# Shaping a Minibinder for a DUF4268 Protein

Our target was a DUF4268 domain-containing protein from Phyllobacteriaceae, possibly just one domain of it. Its binding site spanned several strands, the neighboring loops and a little helical surface.

Here is the target: MTYNDLKTEVIKRFWLHMFGRHKGEMLHGKAQPVGARWHAMPELGLAISITTGIDFVRVFVRTTDGGKASKLRERLTHWQDELVPALGAPLKSPGESDRFFSIRLDLDMNDEGNWDQAADFLWETSQRYEKALGQTLGGTTA

And here is the 64-residue starting binder: MKEVGEYLKGMNDANIGLFMDDYIDEFYDQMSEDDQRFARRLKYLMKHDFPALIRTVRRVLLGE

A model of the two together, with the target as the first chain:
Amino acid sequence: MTYNDLKTEVIKRFWLHMFGRHKGEMLHGKAQPVGARWHAMPELGLAISITTGIDFVRVFVRTTDGGKASKLRERLTHWQDELVPALGAPLKSPGESDRFFSIRLDLDMNDEGNWDQAADFLWETSQRYEKALGQTLGGTTA
Amino acid sequence: MKEVGEYLKGMNDANIGLFMDDYIDEFYDQMSEDDQRFARRLKYLMKHDFPALIRTVRRVLLGE
């Protein structure tokens, strides 16, 4: 069994745990090996991504269409005075040109004792992001 | 990369694009040479022609 096989297994089991703990739209479907799930807000041209690695969980905003990342950045920049305090994260982190408002919680994800905290962080943060993005950007052109 | 089709079933176009972007980022180094070439084509389409990305993924990975 390789390192990647072990990482894949942890990720699949964590998503099953998350979906059992927080029922909702992000709970659709299959255990899958990708360390991300998405709440797309197509009316705004963006998605909220929730991410897990081996030693962290993270939430950020991204485009749904990779060719429009610069346009999304310009729009988010226009509203950043409202969005930064509402989301609790800066618009841009070093090295994250297409991941906006990235916020991270460092946890050992190999320790299943951390999974409730990780799942709650991802859920609560994504709910906060959806509300703030909808309130601030709702009624503007996507 | 054919196994990916099972994860994509039932997804809308936005989620297909998001899945493929993240999947390629995470698994590229483990792909065969042929799959890496396909992945690079998909990454190009993600940036330059999203409708073509979706048509390609649906035809090749979902059999549509």
């Amino acid at each position: 069994m390789t390192y990647n096989d072990l990482k894949t297994e942890v990720i699949k089991r964590f998503w099953l745990h998350m979906f059992g703990r927080h029922k909702g739209e992000m709970l659709h479907g299959k255990a899958q090996p990708v360390g991300a799930r998405w709440h797309a807000m197509p009316e705004l041209g963006l998605a909220i991504s929730i991410t897990t690695g081996i030693d962290f969980v993270r939430v950020f905003v991204r485009t749904t269409d990779g060719g429009k990342a610069s346009k999304l950045r310009e729009r988010l920049t226009h509203w950043q005075d409202e969005l930064v305090p509402a989301l609790g994260a800066p618009l841009k982190s070093p090295g994250e040109s297409d991941r906006f408002f990235s916020i991270r919680l460092d946890l050992d994800m190999n320790d299943e004792g951390n999974w409730d905290q990780a799942a709650d962080f991802l859920w609560e943060t994504s709910q906060r992001y959806e509300k703030a993005l909808g309130q601030t950007l709702g009624g503007t052109t996507a | 990369m054919k196994e990916v089709g099972e994860y994509l079933k039932g997804m809308n176009d936005a989620n297909i694009g998001l899945f493929m972007d993240d999947y390629i980022d995470e698994f590229y180094d483990q792909m065969s040479e042929d799959d890496q070439r396909f992945a690079r084509r998909l990454k190009y389409l993600m940036k330059h022609d999203f409708p073509a990305l979706i048509r390609t993924v649906r035809r090749v990975l979902l059999g549509e």

The binder's second helix made most of the initial contacts. Its L18 and F19 lay against target W38, its D21 and D22 formed salt bridges with target R62, and its Y23, E26 and F27 followed the target loop from Q32 to G35. Helices 3 and 4 reached another target loop, T64 to G67.

All structures here were modelled, so take every effect on binding as a prediction, not a measurement. Each trial began from the current lead, initially the starting design.

## Trial 1: K47->S + F50->Y

We began with binder K47, in helix 3, which grazed target G66 and G67, and F50, in helix 4, which rested against target D65. The pair ranked far worse. No reliable binding arrangement emerged, and we could not tell which change was responsible.

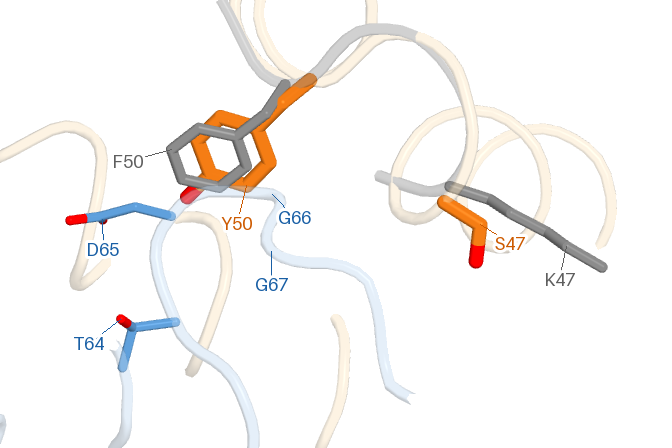
K47->S + F50->Y beside target T64 to G67, with old side chains gray, new ones orange and target residues blue. Only one of the repeated predictions is pictured each time, with dashes for its possible hydrogen bonds; the description keeps to bonds found in a majority of the models.

## Trial 2: F19->N

In helix 2, the ring of F19 lay against target Q32, V34 and W38. With asparagine there, predicted binding was far weaker, and the binder could not be placed with confidence. A small polar amide was probably a poor substitute on that largely nonpolar patch.

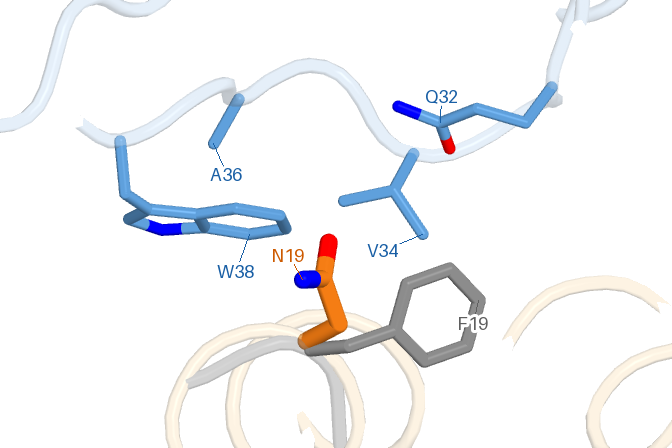
F19->N laid onto the earlier pose, near target Q32, V34 and W38.

## Trial 3: F19->I

Next, isoleucine replaced that same ring against target Q32, V34 and W38. This was a far poorer predicted binder, with no convincing placement. Hydrophobicity alone apparently fell short, perhaps because a branched side chain lacks the reach and flat face of phenylalanine.

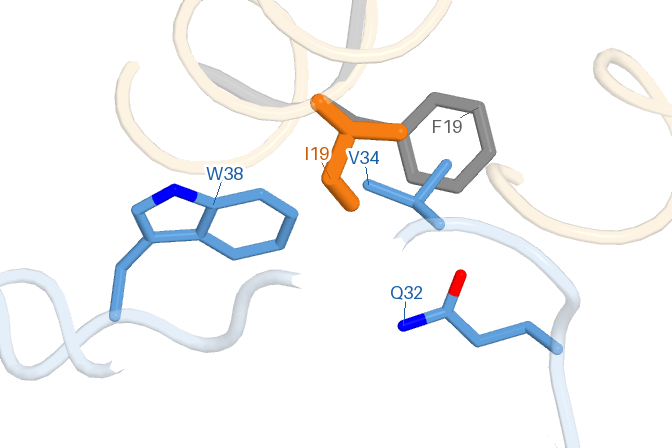
F19->I on the earlier pose, beside target Q32, V34 and W38.

## Trial 4: L18->A

One position earlier, binder L18 nestled among target W38, A47 and R62. Trimming it to alanine made the modelled interaction much weaker and left the binding arrangement uncertain. A lone methyl group probably could not fill the space between those side chains.

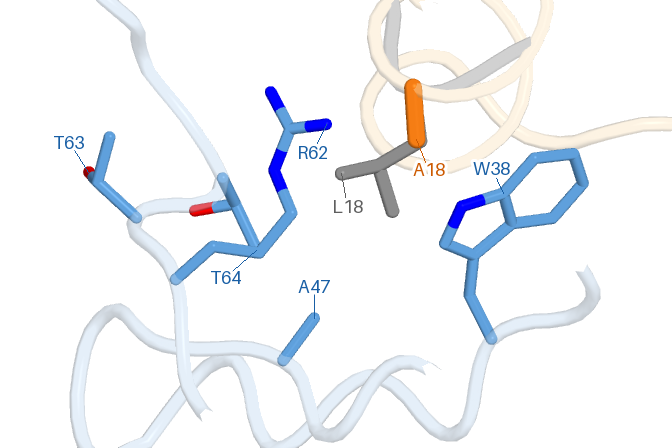
L18->A overlaid on the earlier pose, with target W38, A47 and R62.

## Trial 5: N15->S + G17->Y

Both changes fell in helix 2, where N15 brushed target W38 and A40, and G17 had no consistent partner. The variant ranked better and became the current lead, carrying both changes forward.

S15 made no lasting contact. Y17, however, lay along target T64, D65 and G66, hydrogen bonding to R62 and the G66 backbone. Tyrosine offers both a broad ring and a polar tip, which plausibly suited this loop, although its contribution was not separated from that of S15.

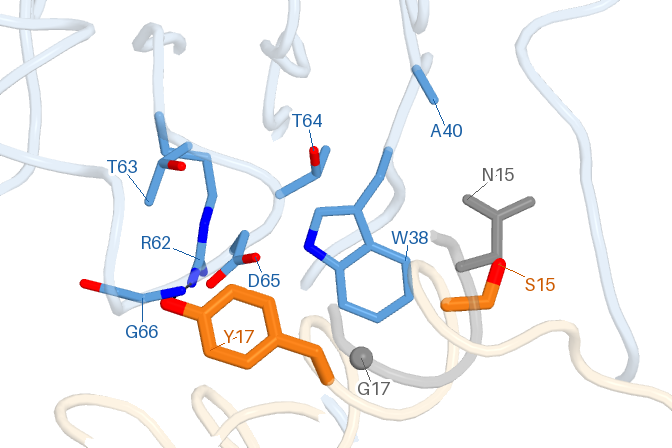
N15->S + G17->Y with target W38, A40 and R62 to G66.

## Trial 6: E26->Q

Farther along helix 2, E26 touched target V34 and hydrogen bonded to the backbone of G35. Glutamine kept the size and removed the charge. Predicted binding became much weaker, and no dependable complex emerged. The original contacts did not explain so large a loss.

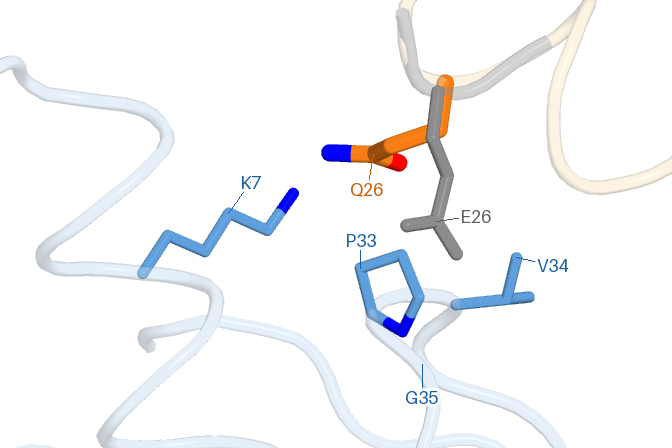
E26->Q on the earlier pose, near target K7, P33, V34 and G35.

## Trial 7: Y17->R + F19->Y

Binder Y17 engaged target R62 and T64 to G66, while F19 met Q32, V34 and W38. Changing both gave a far poorer predicted binder whose position was unresolved. Arginine may have been repelled by target R62, or the added hydroxyl at 19 may have been hard to bury.

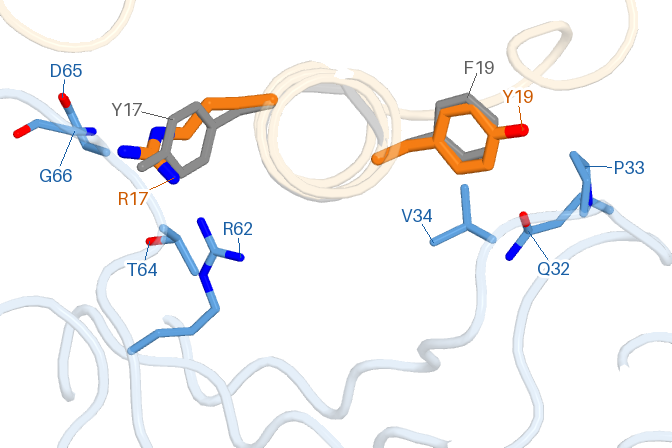
Y17->R + F19->Y laid onto the earlier pose, with target Q32, V34, R62 and T64 to G66.

## Trial 8: F50->N

Back in helix 4, asparagine replaced the ring that leaned on target D65. The design ranked worse. N50 had no steady partner, and elsewhere binder Y17 lost its hydrogen bond to target R62, while binder Q30 lost contact with target N4. Bulk at position 50 may have helped seat the wider interface.

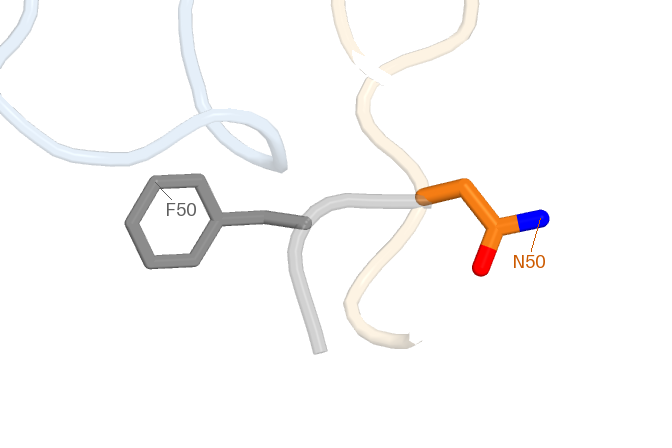
F50->N with the old binder laid onto the new pose and no target residue close enough to draw.

## Trial 9: F19->T

We returned to binder F19 and its contacts with target Q32, V34 and W38, now substituting threonine. The modelled interaction got far weaker, with no trustworthy placement. Like asparagine and isoleucine, threonine presumably could not cover the surface that the ring had covered.

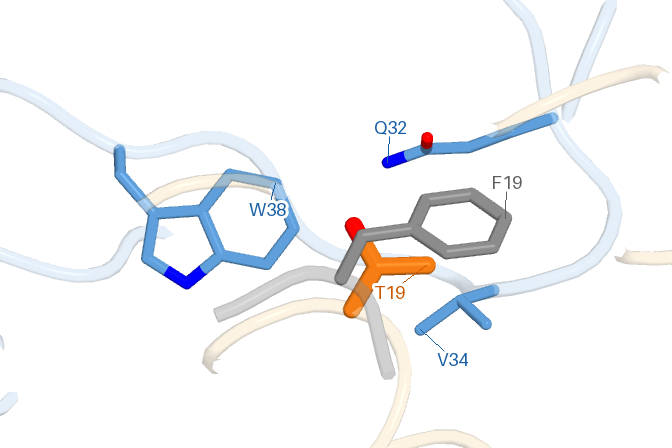
F19->T beside target Q32, V34 and W38.

## Trial 10: D22->L + F50->L

In helix 2, D22 touched and hydrogen bonded to target W38 and formed a salt bridge with R62. Binder F50 sat against target D65. With leucine at both positions, the design ranked far worse and found no clear binding arrangement. Leucine cannot make the polar bonds of aspartate, so D22->L was the likelier cause, though it was not tested alone.

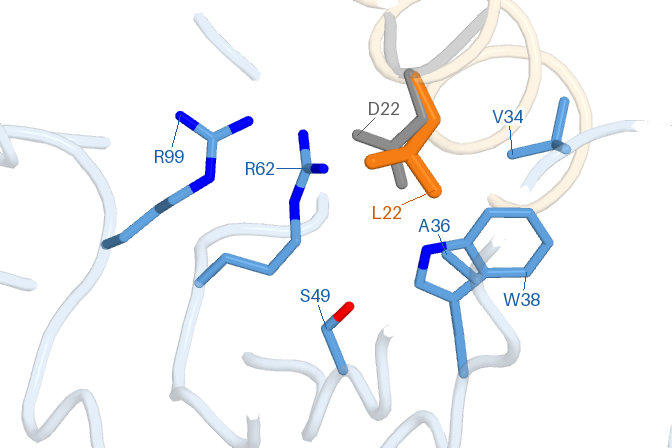
D22->L on the earlier pose, among target W38, S49, R62 and R99.

## Trial 11: A14->T

Early in helix 2, the small side chain of A14 touched target T64. Threonine made predicted binding far stronger, and this variant became the current lead.

T14 still met target T64, while binder M46 gained a backbone-to-backbone hydrogen bond with target G66. The slightly larger side chain may have settled the binder more snugly against that loop, but the contacts only partly explained the size of the gain.

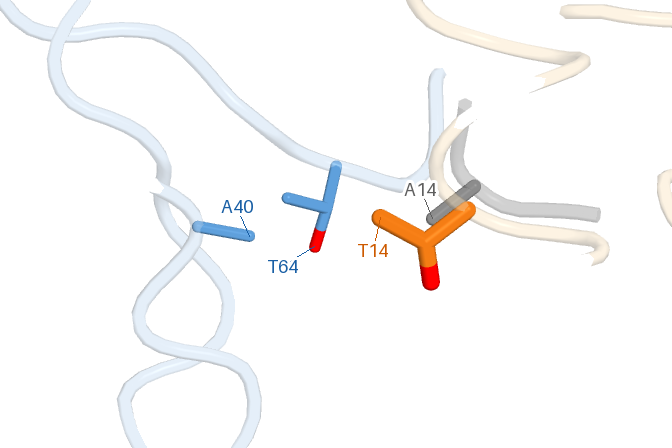
A14->T with target A40 and T64.

## Trial 12: E26->Q

This change came up again, now with T14 in place. Binder E26 still touched target V34 and bonded to the G35 backbone. This time the modelled interaction got stronger, and Q26 joined the current lead.

Glutamine kept those contacts, reached target N4 and added a hydrogen bond to the P33 backbone. Its amide can donate to a backbone carbonyl, which a charged glutamate cannot. Yet the same change had ranked far worse in trial 6. Only position 14 differed, suggesting that glutamine helped once T14 had steadied the interface.

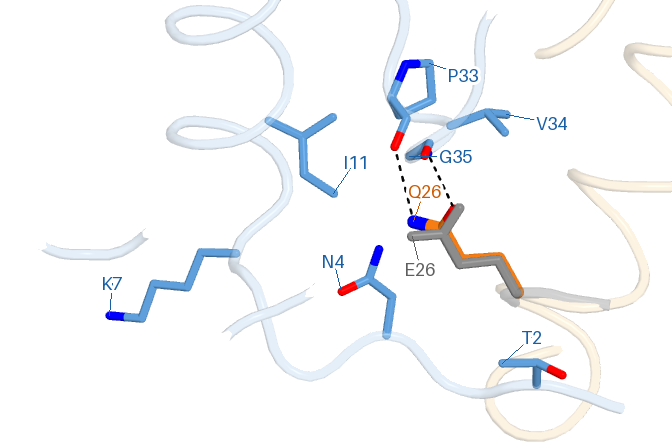
E26->Q among target N4, P33, V34 and G35.

## Trial 13: D22->E + Y23->R

These were neighbors in helix 2: D22 bonded to target W38 and R62, and Y23 covered target V34. The result was a far poorer predicted binder that could not be reliably positioned. Glutamate kept the charge, but its extra length may have spoiled the geometry. Arginine may also have been a poor partner for valine.

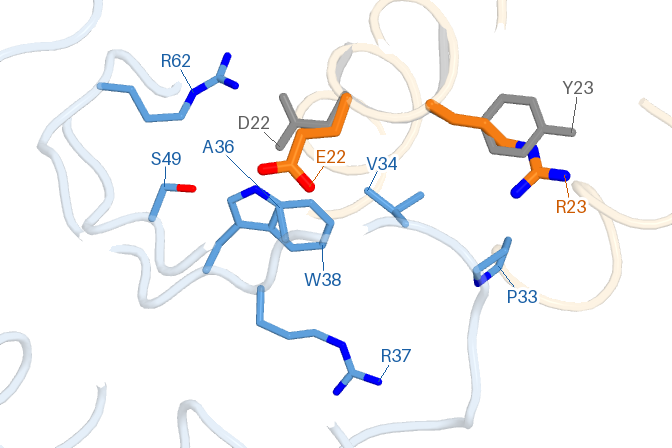
D22->E + Y23->R overlaid on the earlier pose, with target V34, W38 and R62.

## Trial 14: K9->E + Y17->G

K9, in a binder loop, only skimmed target K30, whereas Y17 engaged target R62 and T64 to G66. Predicted binding was much weaker, and the complex became uncertain. Losing the tyrosine contacts was a plausible cause, although the charge reversal at position 9 could have contributed.

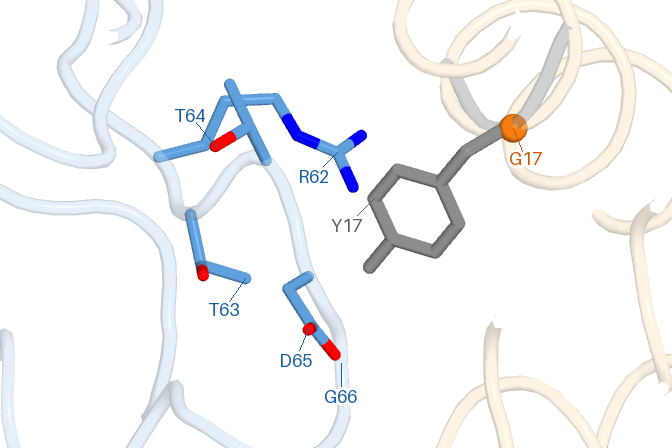
Y17->G on the earlier pose, beside target R62 to G66.

## Trial 15: Y7->V + F27->Q

In the current lead, Y7 of helix 1 lay against target Q32 and P33 and hydrogen bonded to K12. F27 of helix 2 also met target P33. This variant ranked far worse.

V7 kept the packing but lost the hydrogen bond, and Q27 had no stable contact. New contacts elsewhere, from binder S15, F19 and Q26 to target H28, P33 and Y3 respectively, did not compensate. Aromatic rings often sit well against proline, so losing either might have mattered.

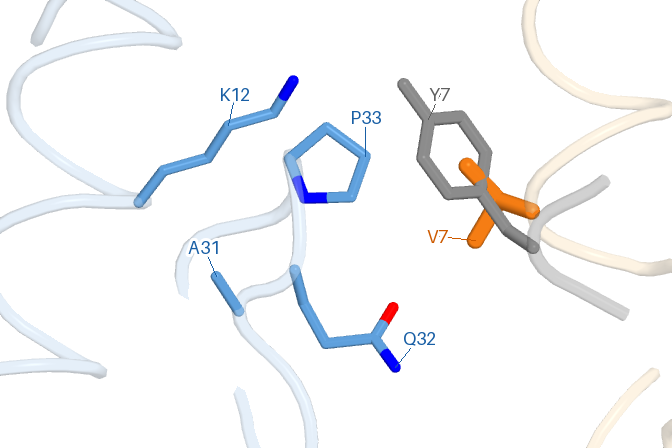
Y7->V near target K12, Q32 and P33.

## Trial 16: F50->L

Here leucine alone replaced the helix 4 ring beside target D65. Predicted binding was essentially unchanged, and the current lead kept F50. L50 maintained the D65 contact, although binder Y17 no longer packed against target G66. Set beside the asparagine result, this suggested that nonpolar bulk mattered more here than aromaticity. It also pointed toward D22->L in trial 10, albeit in a different background.

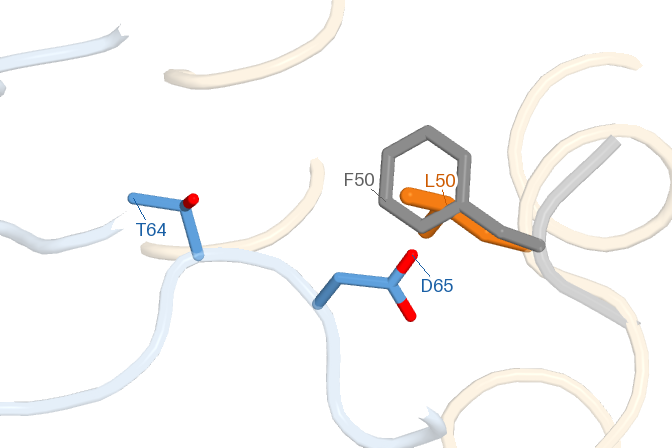
F50->L beside target T64 and D65.

## Trial 17: Y17->M + D22->P

Both binder residues bonded to target R62, with Y17 also meeting T64 to G66 and D22 meeting W38. The modelled interaction became far weaker, leaving no credible placement. Neither replacement was suited to making those polar bonds, and proline may also have distorted helix 2.

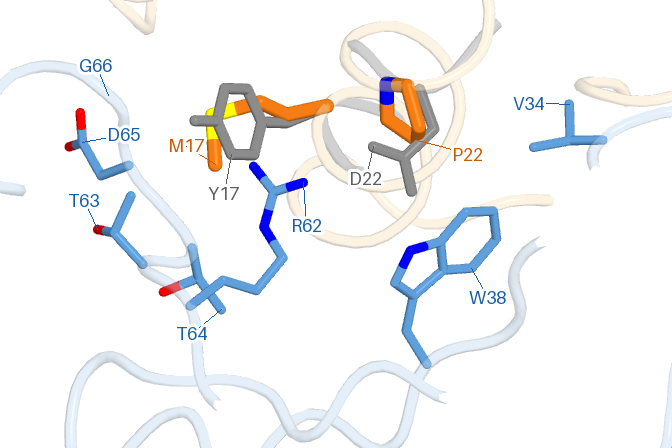
Y17->M + D22->P laid onto the earlier pose, with target W38, R62 and T64 to G66.

## What this target wants from a binder

The best design came from trial 12. It carried A14->T + N15->S + G17->Y + E26->Q, ranked far better than the start and had a confidently predicted interface.

Its sequence was: MKEVGEYLKGMNDTSIYLFMDDYIDQFYDQMSEDDQRFARRLKYLMKHDFPALIRTVRRVLLGE

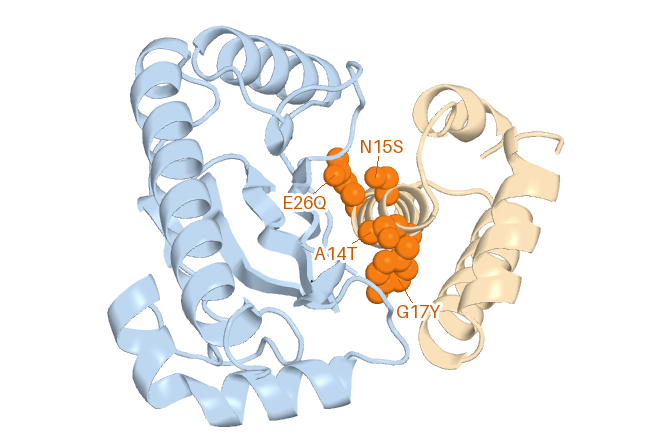
The whole final complex, with the target pale blue, the binder pale orange and side chains that differ from the start as orange spheres.

The predictions favored an interface carried by binder helix 2, with leucine at 18 and phenylalanine at 19 against target W38. Beside them, binder D21 and D22 paired with target R62, although D21 was never varied and D22 changed only alongside other positions.

Along the target's T64 to G67 loop, they favored threonine at binder position 14, tyrosine at 17 (which arrived with S15) and a bulky nonpolar residue at 50, either phenylalanine or leucine. The backbone of binder M46 added hydrogen bonds there. Around target P33 and V34, the preferred design kept aromatic residues at 7, 23 and 27, and glutamine at 26 was favored only with T14 present.

For your own designs, the predictions argued against shrinking L18, removing the ring at 19 or putting a small polar residue at 50. Paired changes that removed Y17, D22, or Y7 and F27 together also ranked far worse. And judge each change in its context, because here a single substitution elsewhere in the helix reversed a predicted outcome.